Nanobody mutations at a surface of bacterial CheD

The surface of CheD that this nanobody covers is assembled from strands, helices and loops, and mixes hydrophobic side chains with charged ones. CheD is a probable chemoreceptor glutamine deamidase. All structures and effects on binding described here come from a predictive model, not from experiments.

Target sequence: MSEENIINVNMAAMNVATPPRHLRTVLGSCVGVFLYEPRLKLGGLVHIMLPDAPEGAAPGSFNPAKFATSGIPALIDLMQKEGAVKKNLVCKICGGAKMFAGFSANSVVDIGSRNQTAVIDTLAKAGLKIVAKDVGGTSGRKILADLETGLIKIMHFNVGEKVI

Starting nanobody: QVQLQESGGGLVQAGGSLRLSCAASGSTDNILNMGWYRQAPGKLRELVAAIFRAGVPTYADSVKGRFTISRDNAKNTVYLQMNSLKAEDTAVYYCNARVLEGPEVQKYWGQGTQVTVSS

Folding the sequences together gives this model.
Amino acid sequence: MSEENIINVNMAAMNVATPPRHLRTVLGSCVGVFLYEPRLKLGGLVHIMLPDAPEGAAPGSFNPAKFATSGIPALIDLMQKEGAVKKNLVCKICGGAKMFAGFSANSVVDIGSRNQTAVIDTLAKAGLKIVAKDVGGTSGRKILADLETGLIKIMHFNVGEKVI
Amino acid sequence: QVQLQESGGGLVQAGGSLRLSCAASGSTDNILNMGWYRQAPGKLRELVAAIFRAGVPTYADSVKGRFTISRDNAKNTVYLQMNSLKAEDTAVYYCNARVLEGPEVQKYWGQGTQVTVSS
Repeated sequence: MSEENIINVNMAAMNVATPPRHLRTVLGSCVGVFLYEPRLKLGGLVHIMLPDAPEGAAPGSFNPAKFATSGIPALIDLMQKEGAVKKNLVCKICGGAKMFAGFSANSVVDIGSRNQTAVIDTLAKAGLKIVAKDVGGTSGRKILADLETGLIKIMHFNVGEKVI
Repeated sequence: QVQLQESGGGLVQAGGSLRLSCAASGSTDNILNMGWYRQAPGKLRELVAAIFRAGVPTYADSVKGRFTISRDNAKNTVYLQMNSLKAEDTAVYYCNARVLEGPEVQKYWGQGTQVTVSS
């Protein structure tokens, strides 16, 4: 795969692409939400860090891509501005691993699980069904979404490759 | 149907700058995104930069930081500002538009404009 055709979506960011581009991100406890409009071959990816946007915060006062409850609606809006029809969107999610087991043993809740729950709930409230997922576990993931096909290649750091 | 008219190509010394323009006319309401491809002799045509309706740009790694794509919605025109040009940037540059026509996306191309970077 040529690096020329890869767009990295960093932590707390989102982007959109069409062929011949691919969207790439690396996920630990964060959750990647991939939306794909097959008619347009338009894909969008948001890299969610935390479950909930700040309550009562003014619009524009925080990065919406950072939180599940703000980032998912923002990605849907961006896809619709680019011509997507919401009911046509295919949704896949990855990530949400437990990365801080030793550090978080006492009081810190498993943020990977919390991110998964918030993402699933927010997608359900938005009326989107998850057609494929690869979430949880204890290992990080590198994912590559192919906009020609809508398939995600997942490389677990200590397990082989998988496609969804 | 969409027509694309490119301009701004030419000969420039290495390190120099050029600004390409692509004006879209015709049935422009359903343009999804526009962009620039390039093709050097003996190479496949490659996507250089694209810009979406919301103004989101994307770039090939080889031009990131040197090229800037932008759009003027009032004129249905897309620009490619090319700075710090290198000999490797020598190619025919083609404007492209992806347009939703009925159930399918159609691609439209300009005639191409030559960019030549002399060392």

Numbering runs sequentially along each chain and follows no antibody scheme. Mutations are always in the nanobody, and each mutant is built from and compared with the working design, the best so far.

At the start, CDR2 lies against target residues 16 to 18 and Glu82, CDR3 meets the target's Arg39 and Leu40 loop, and the framework reaches target Glu4, Pro20 and Arg21.

With isoleucine in place of Val56 in CDR2, predicted binding is improved. The valine only grazes target Asn15, Val16 and Leu78, whereas isoleucine, one carbon larger, packs against Leu78 and probably fills that hydrophobic spot better. Elsewhere, the nanobody's Phe52 leaves target Leu42, and its Asp61 is no longer near the like charge of target Glu3. This mutant becomes the working design.

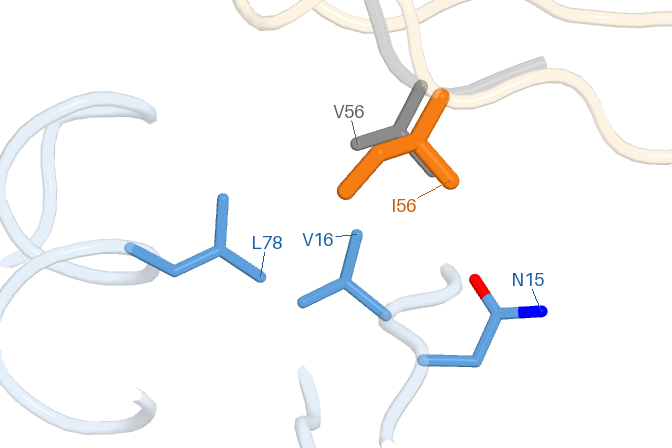
Isoleucine (orange) in place of Val56 (gray), with target Asn15, Val16 and Leu78 (blue). Throughout, dashed lines are the polar contacts of just the one model drawn; the text counts only contacts that most of the models share.

Lysine in place of both Asn33 in CDR1 and Leu100 in CDR3 underperforms badly in silico. The original residues make only light contact, Asn33 with target Thr18 and Leu100 with target Arg39 and Leu40. The mutant has no reliable pose, so contacts cannot explain the loss.

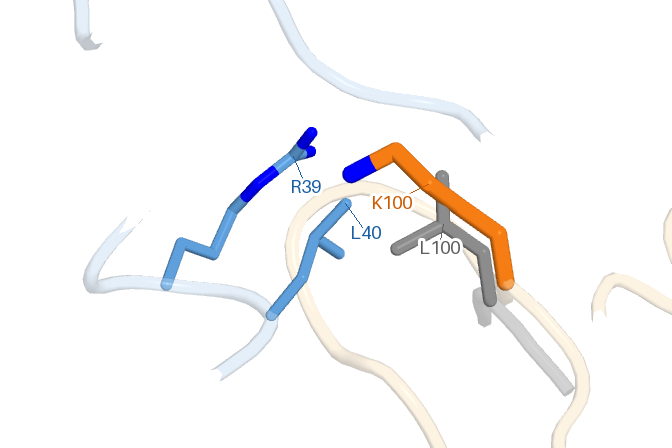
Lysine in place of Leu100, overlaid on the earlier pose, with target Arg39 and Leu40.

Lysine in place of Ala54 in CDR2, with leucine in place of Arg98 in CDR3, is computed to be strongly unfavorable. Ala54 makes a backbone hydrogen bond to target Glu82, while Arg98 rests on target Thr18 and hydrogen-bonds to the backbone of Leu40. Leucine's side chain cannot donate that bond, a plausible cost, but the model cannot place the mutant with confidence.

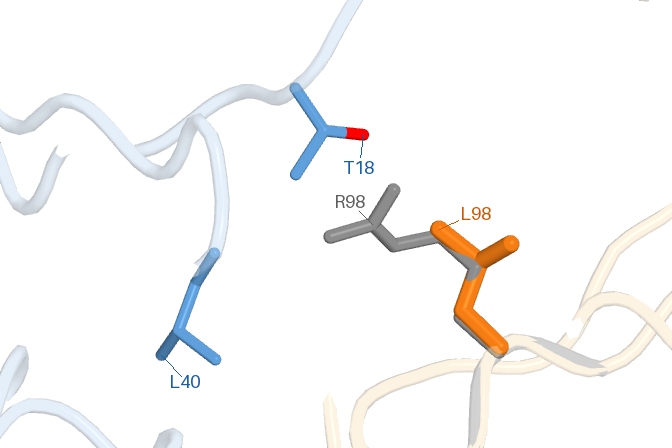
Leucine in place of Arg98, overlaid on the earlier pose, with target Thr18 and Leu40.

Lysine in place of Asn33, now with aspartate in place of Thr58 in CDR2, is predicted to improve binding greatly. Two marginal contacts become specific: Lys33 hydrogen-bonds to target Thr18, and Asp58 forms a salt bridge with target Arg21. These apparently outweigh the packing lost by Leu47 on target Pro20 and Arg21, and by Arg53 on target Glu82. Both mutations are kept, though their shares of the gain are unknown.

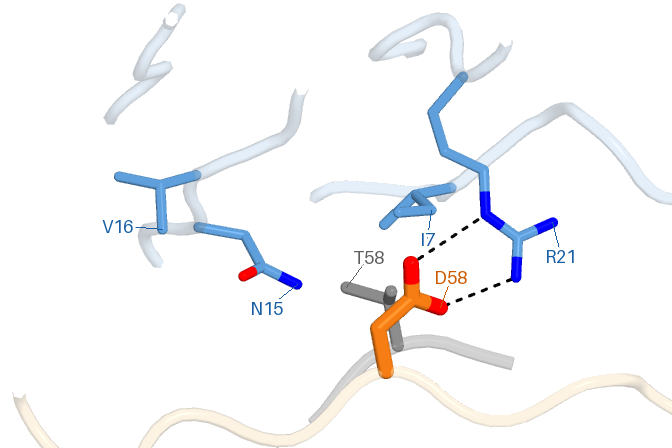
Aspartate in place of Thr58, with target Ile7, Asn15, Val16 and Arg21.

Proline in place of both Arg53 in CDR2 and Val105 in CDR3 sharply reduces predicted binding. Arg53 hydrogen-bonds to the backbone of target Lys81 and, through its own backbone, to Glu82. Proline, which lacks an amide hydrogen, makes neither bond. Pro105 still packs on target Leu40, so position 53 is the likelier cause.

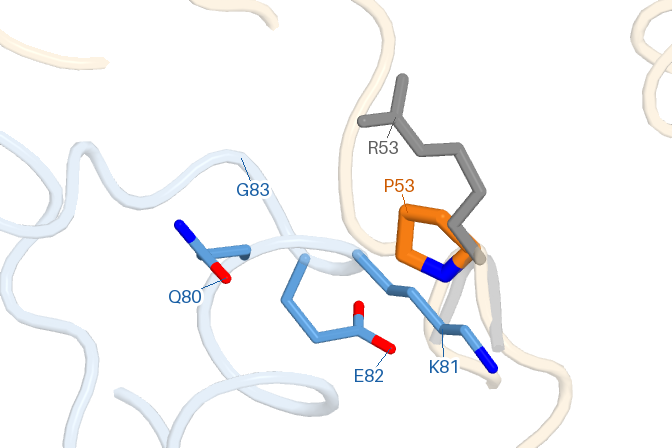
Proline in place of Arg53, with target Gln80, Lys81, Glu82 and Gly83.

Isoleucine in place of both Leu32 in CDR1 and Phe52 in CDR2 is computed to be highly unfavorable. Leu32 merely brushes target Glu82 and Gly83, but the Phe52 ring covers target Val16, Ala17, Thr18 and Glu82. A smaller, branched side chain may not span that patch, although no dependable pose is available to check.

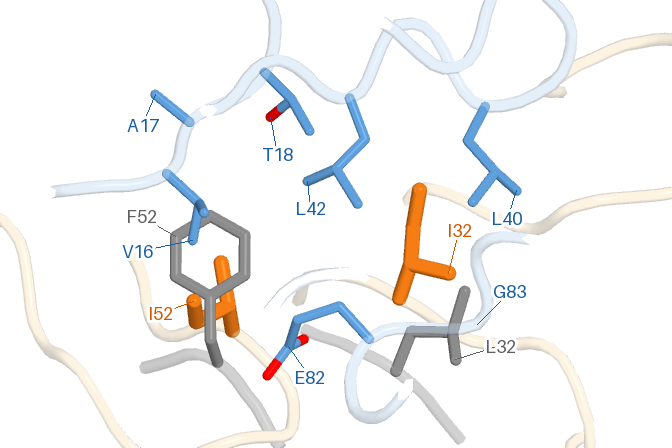
Isoleucine in place of Phe52 and Leu32, with target residues including Val16, Thr18 and Glu82.

Methionine in place of Phe52, on its own, underperforms in silico. It retains target Val16, Ala17 and Glu82 but loses Thr18. This suggests that the breadth of the ring matters as well as its hydrophobicity.

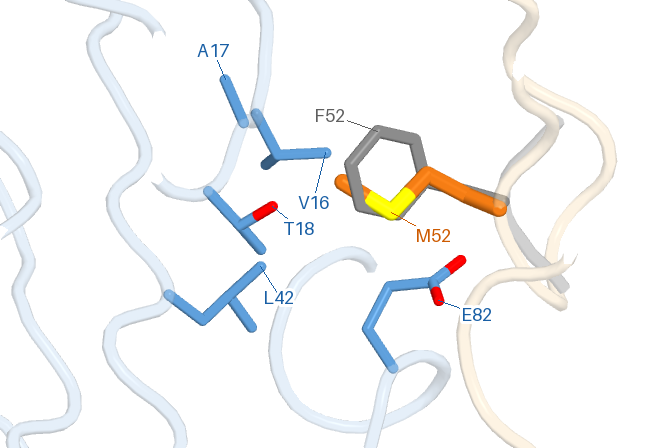
Methionine in place of Phe52, with target Val16, Ala17, Thr18, Leu42 and Glu82.

With tryptophan in place of both Tyr59 in CDR2 and Pro103 in CDR3, predicted binding is reduced. Position 59 keeps its backbone hydrogen bond to target Arg21, Trp103 packs on target Arg39 where proline hardly reached, and Phe52 regains target Leu42. The contacts leave the decline unexplained.

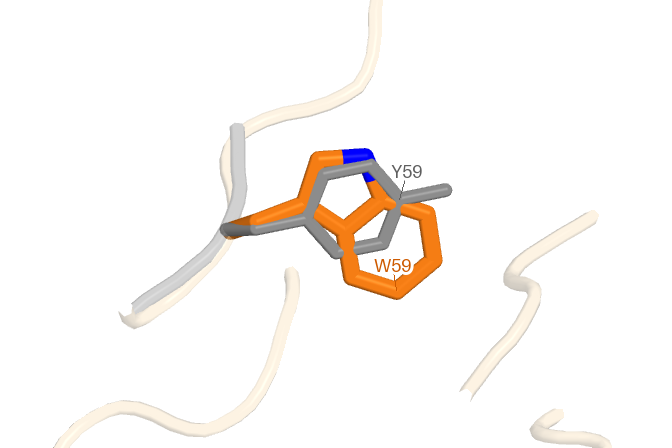
Tryptophan in place of Tyr59, with no target residue near enough to draw.

Lysine in place of Leu100, with valine in place of Gln106 in CDR3, leaves predicted binding essentially unchanged. Position 100 trades packing on target Leu40 for a hydrogen bond to the backbone of target Gly83, perhaps an even exchange. Pro103 settles against target Arg39, and neither residue at 106 makes lasting contact. The working design stays as it is.

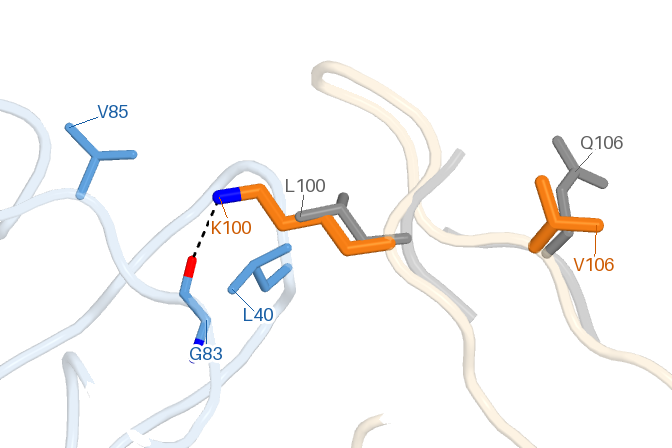
Lysine in place of Leu100 and valine in place of Gln106, with target Leu40, Gly83 and Val85.

Lysine in place of Leu100, this time with glycine in place of Pro103, outperforms the working design in silico. Lys100 now both packs on target Leu40 and hydrogen-bonds to the Gly83 backbone, as suits a long carbon chain ending in an amine. Gly103 hardly touches the target, but its flexibility may let CDR3 make both contacts. The pair is carried forward.

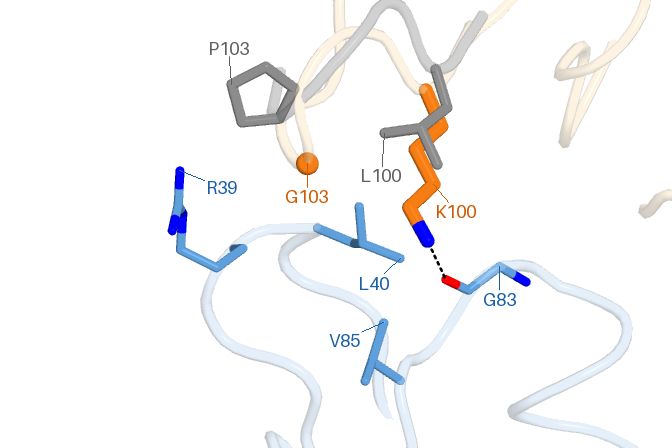
Lysine in place of Leu100 and glycine in place of Pro103, with target Arg39, Leu40, Gly83 and Val85.

Glycine in place of Arg53, with threonine in place of Ala54, is predicted to impair binding severely. Thr54 packs on target Lys81 and Glu82 and hydrogen-bonds to the latter, but Gly53 loses both of the arginine's hydrogen bonds. Framework Asp61 also parts from target Glu4. The new contacts seem not to compensate for a looser CDR2.

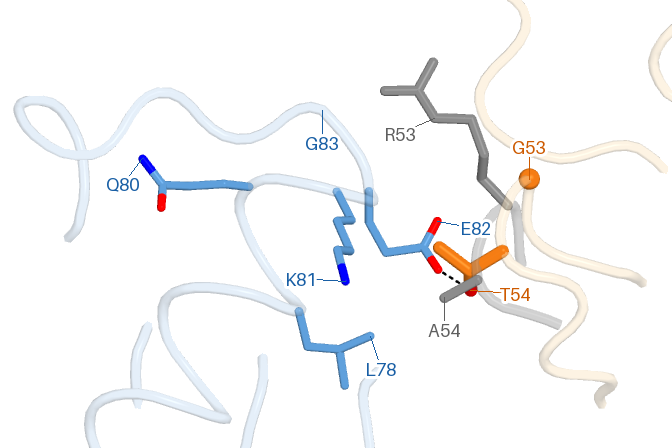
Threonine in place of Ala54 and glycine in place of Arg53, with target residues including Lys81 and Glu82.

Methionine in place of Phe52, with tyrosine in place of Lys100, is computed to be very unfavorable, and no trustworthy pose emerges. Methionine was already costly alone. Tyrosine removes the amine that reaches the backbone of target Gly83, which may add to the loss.

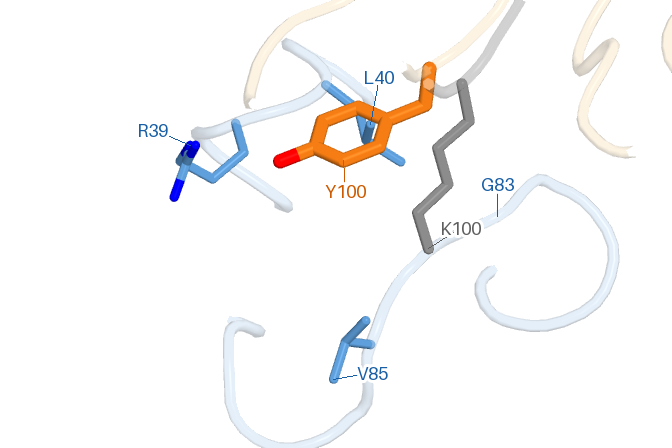
Tyrosine in place of Lys100, overlaid on the earlier pose, with target Arg39, Leu40, Gly83 and Val85.

Predicted binding is reduced by threonine in place of Arg98 with glutamine in place of Glu104 in CDR3. Threonine appears too short to reach target Thr18 or the Leu40 backbone, and Asp61 loses its backbone bond to target Glu4. Position 104 is peripheral either way, which points to the missing arginine.

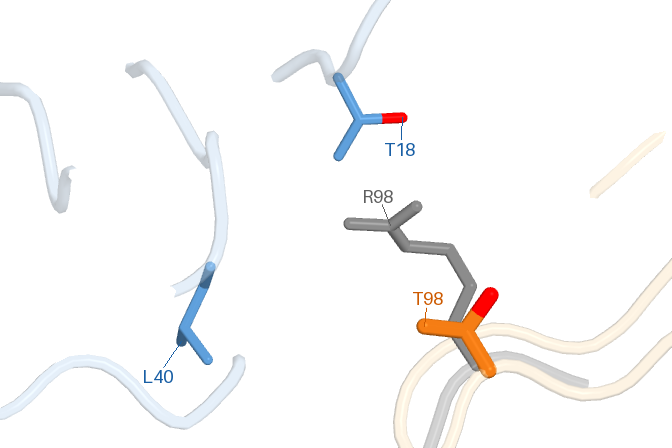
Threonine in place of Arg98, with target Thr18 and Leu40.

Tyrosine in place of Asp58 underperforms by a wide margin in silico, and its pose is uncertain. A bulky neutral ring cannot form the salt bridge to target Arg21. As the only mutation here, it supports the idea that this site prefers a small acid.

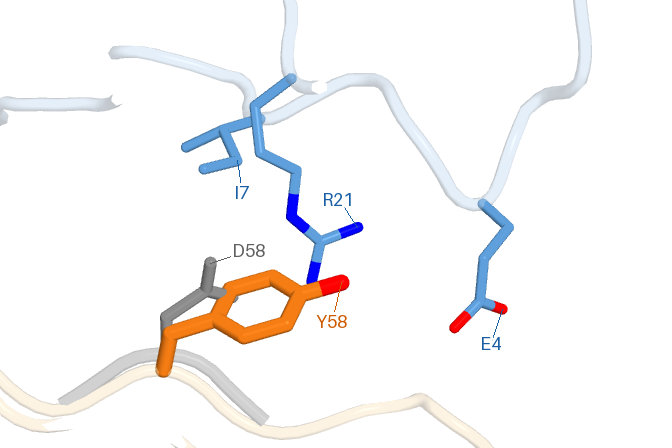
Tyrosine in place of Asp58, overlaid on the earlier pose, with target Glu4, Ile7 and Arg21.

With valine in place of Arg53, predicted binding is about the same. The bond to the target Lys81 backbone disappears, as do Asp61's contacts with target Glu4, but valine keeps the backbone bond to Glu82 and packs against that residue. The positive charge thus looks dispensable. The working design retains arginine.

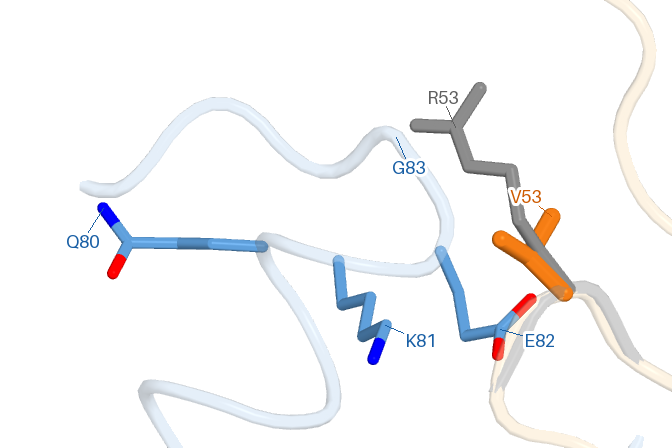
Valine in place of Arg53, with target Gln80, Lys81, Glu82 and Gly83.

Glycine in place of Arg53, with valine in place of Ile56, is predicted to impair binding heavily. Gly53 keeps the backbone bond to target Glu82 but not the link to Lys81, and Val56 packs on target Val16 instead of Leu78. Undoing the earlier gain at 56 probably contributes, and glycine may leave the loop too mobile.

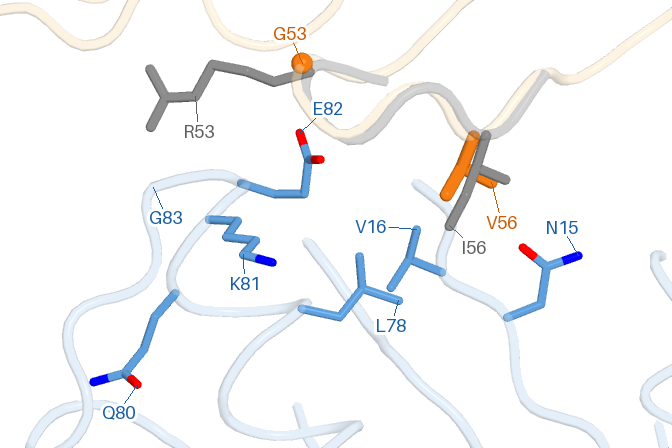
Valine in place of Ile56 and glycine in place of Arg53, with target residues including Val16, Leu78 and Glu82.

Asparagine in place of Leu32, with isoleucine in place of Phe52, greatly reduces predicted binding. As with the previous Ile52 mutant, the model finds no convincing pose. Losing the ring over target Val16 to Thr18 is the natural suspect, though position 32 changes in both mutants too.

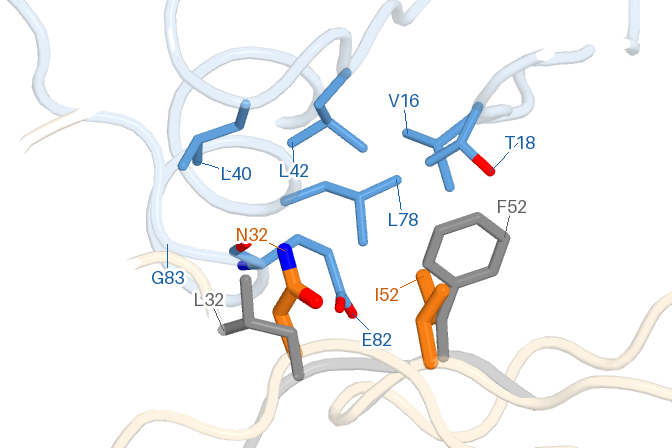
Isoleucine in place of Phe52 and asparagine in place of Leu32, overlaid on the earlier pose, with target residues including Val16, Thr18 and Glu82.

Methionine in place of Phe52, with lysine in place of Arg53, is computed to be strongly unfavorable. Met52 misses target Ala17 and Thr18, and Lys53 bonds to Glu82 but not Lys81. Ile56 gains contact with target Glu82, yet Asp61 loses its hold on Glu4, and Lys100 gives up Gly83 and lies near the like charge of Arg39. The disturbance seems to spread across the interface.

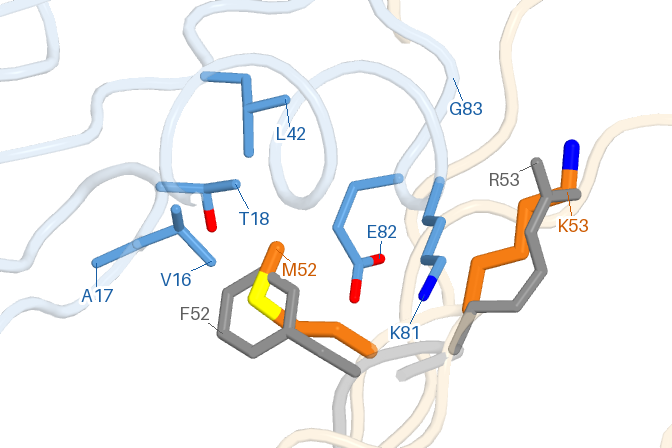
Methionine in place of Phe52 and lysine in place of Arg53, with target residues including Val16, Thr18, Lys81 and Glu82.

The best design overall carries Lys33, Ile56, Asp58, Lys100 and Gly103. It far outperforms the starting nanobody in silico, and its interface is modelled with confidence.

Final nanobody: QVQLQESGGGLVQAGGSLRLSCAASGSTDNILKMGWYRQAPGKLRELVAAIFRAGIPDYADSVKGRFTISRDNAKNTVYLQMNSLKAEDTAVYYCNARVKEGGEVQKYWGQGTQVTVSS

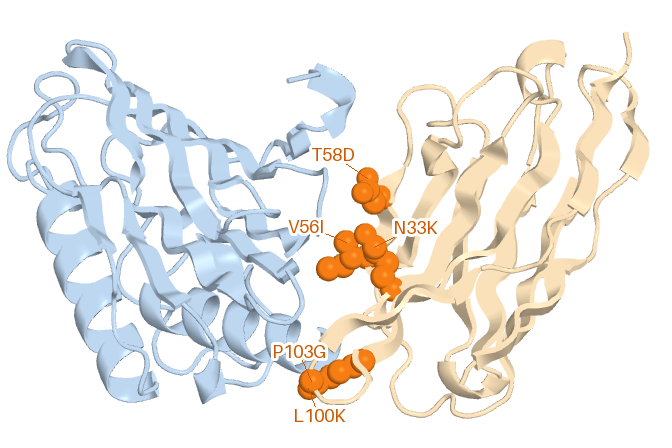
The final complex, with the target pale blue, the nanobody pale orange and the mutated side chains as orange spheres.

On this target, the predictions favor a CDR2 with a broad aromatic ring at 52 over target Val16 to Thr18, isoleucine at 56 against Leu78, and aspartate at 58 paired with Arg21. Positions 53 and 54 should preserve their backbone bonds to target Glu82, with arginine or valine acceptable at 53. Long hydrogen-bond donors suit the other loops in the right combinations: Lys33 for target Thr18 alongside Asp58, Arg98 for the Leu40 backbone, and Lys100 for the Gly83 backbone alongside Gly103.

The predictions argue against methionine at 52 and tyrosine at 58. Isoleucine at 52, glycine or proline at 53, shorter residues at 98 and tryptophans at 59 and 103 also look risky, although those appear only in double mutants.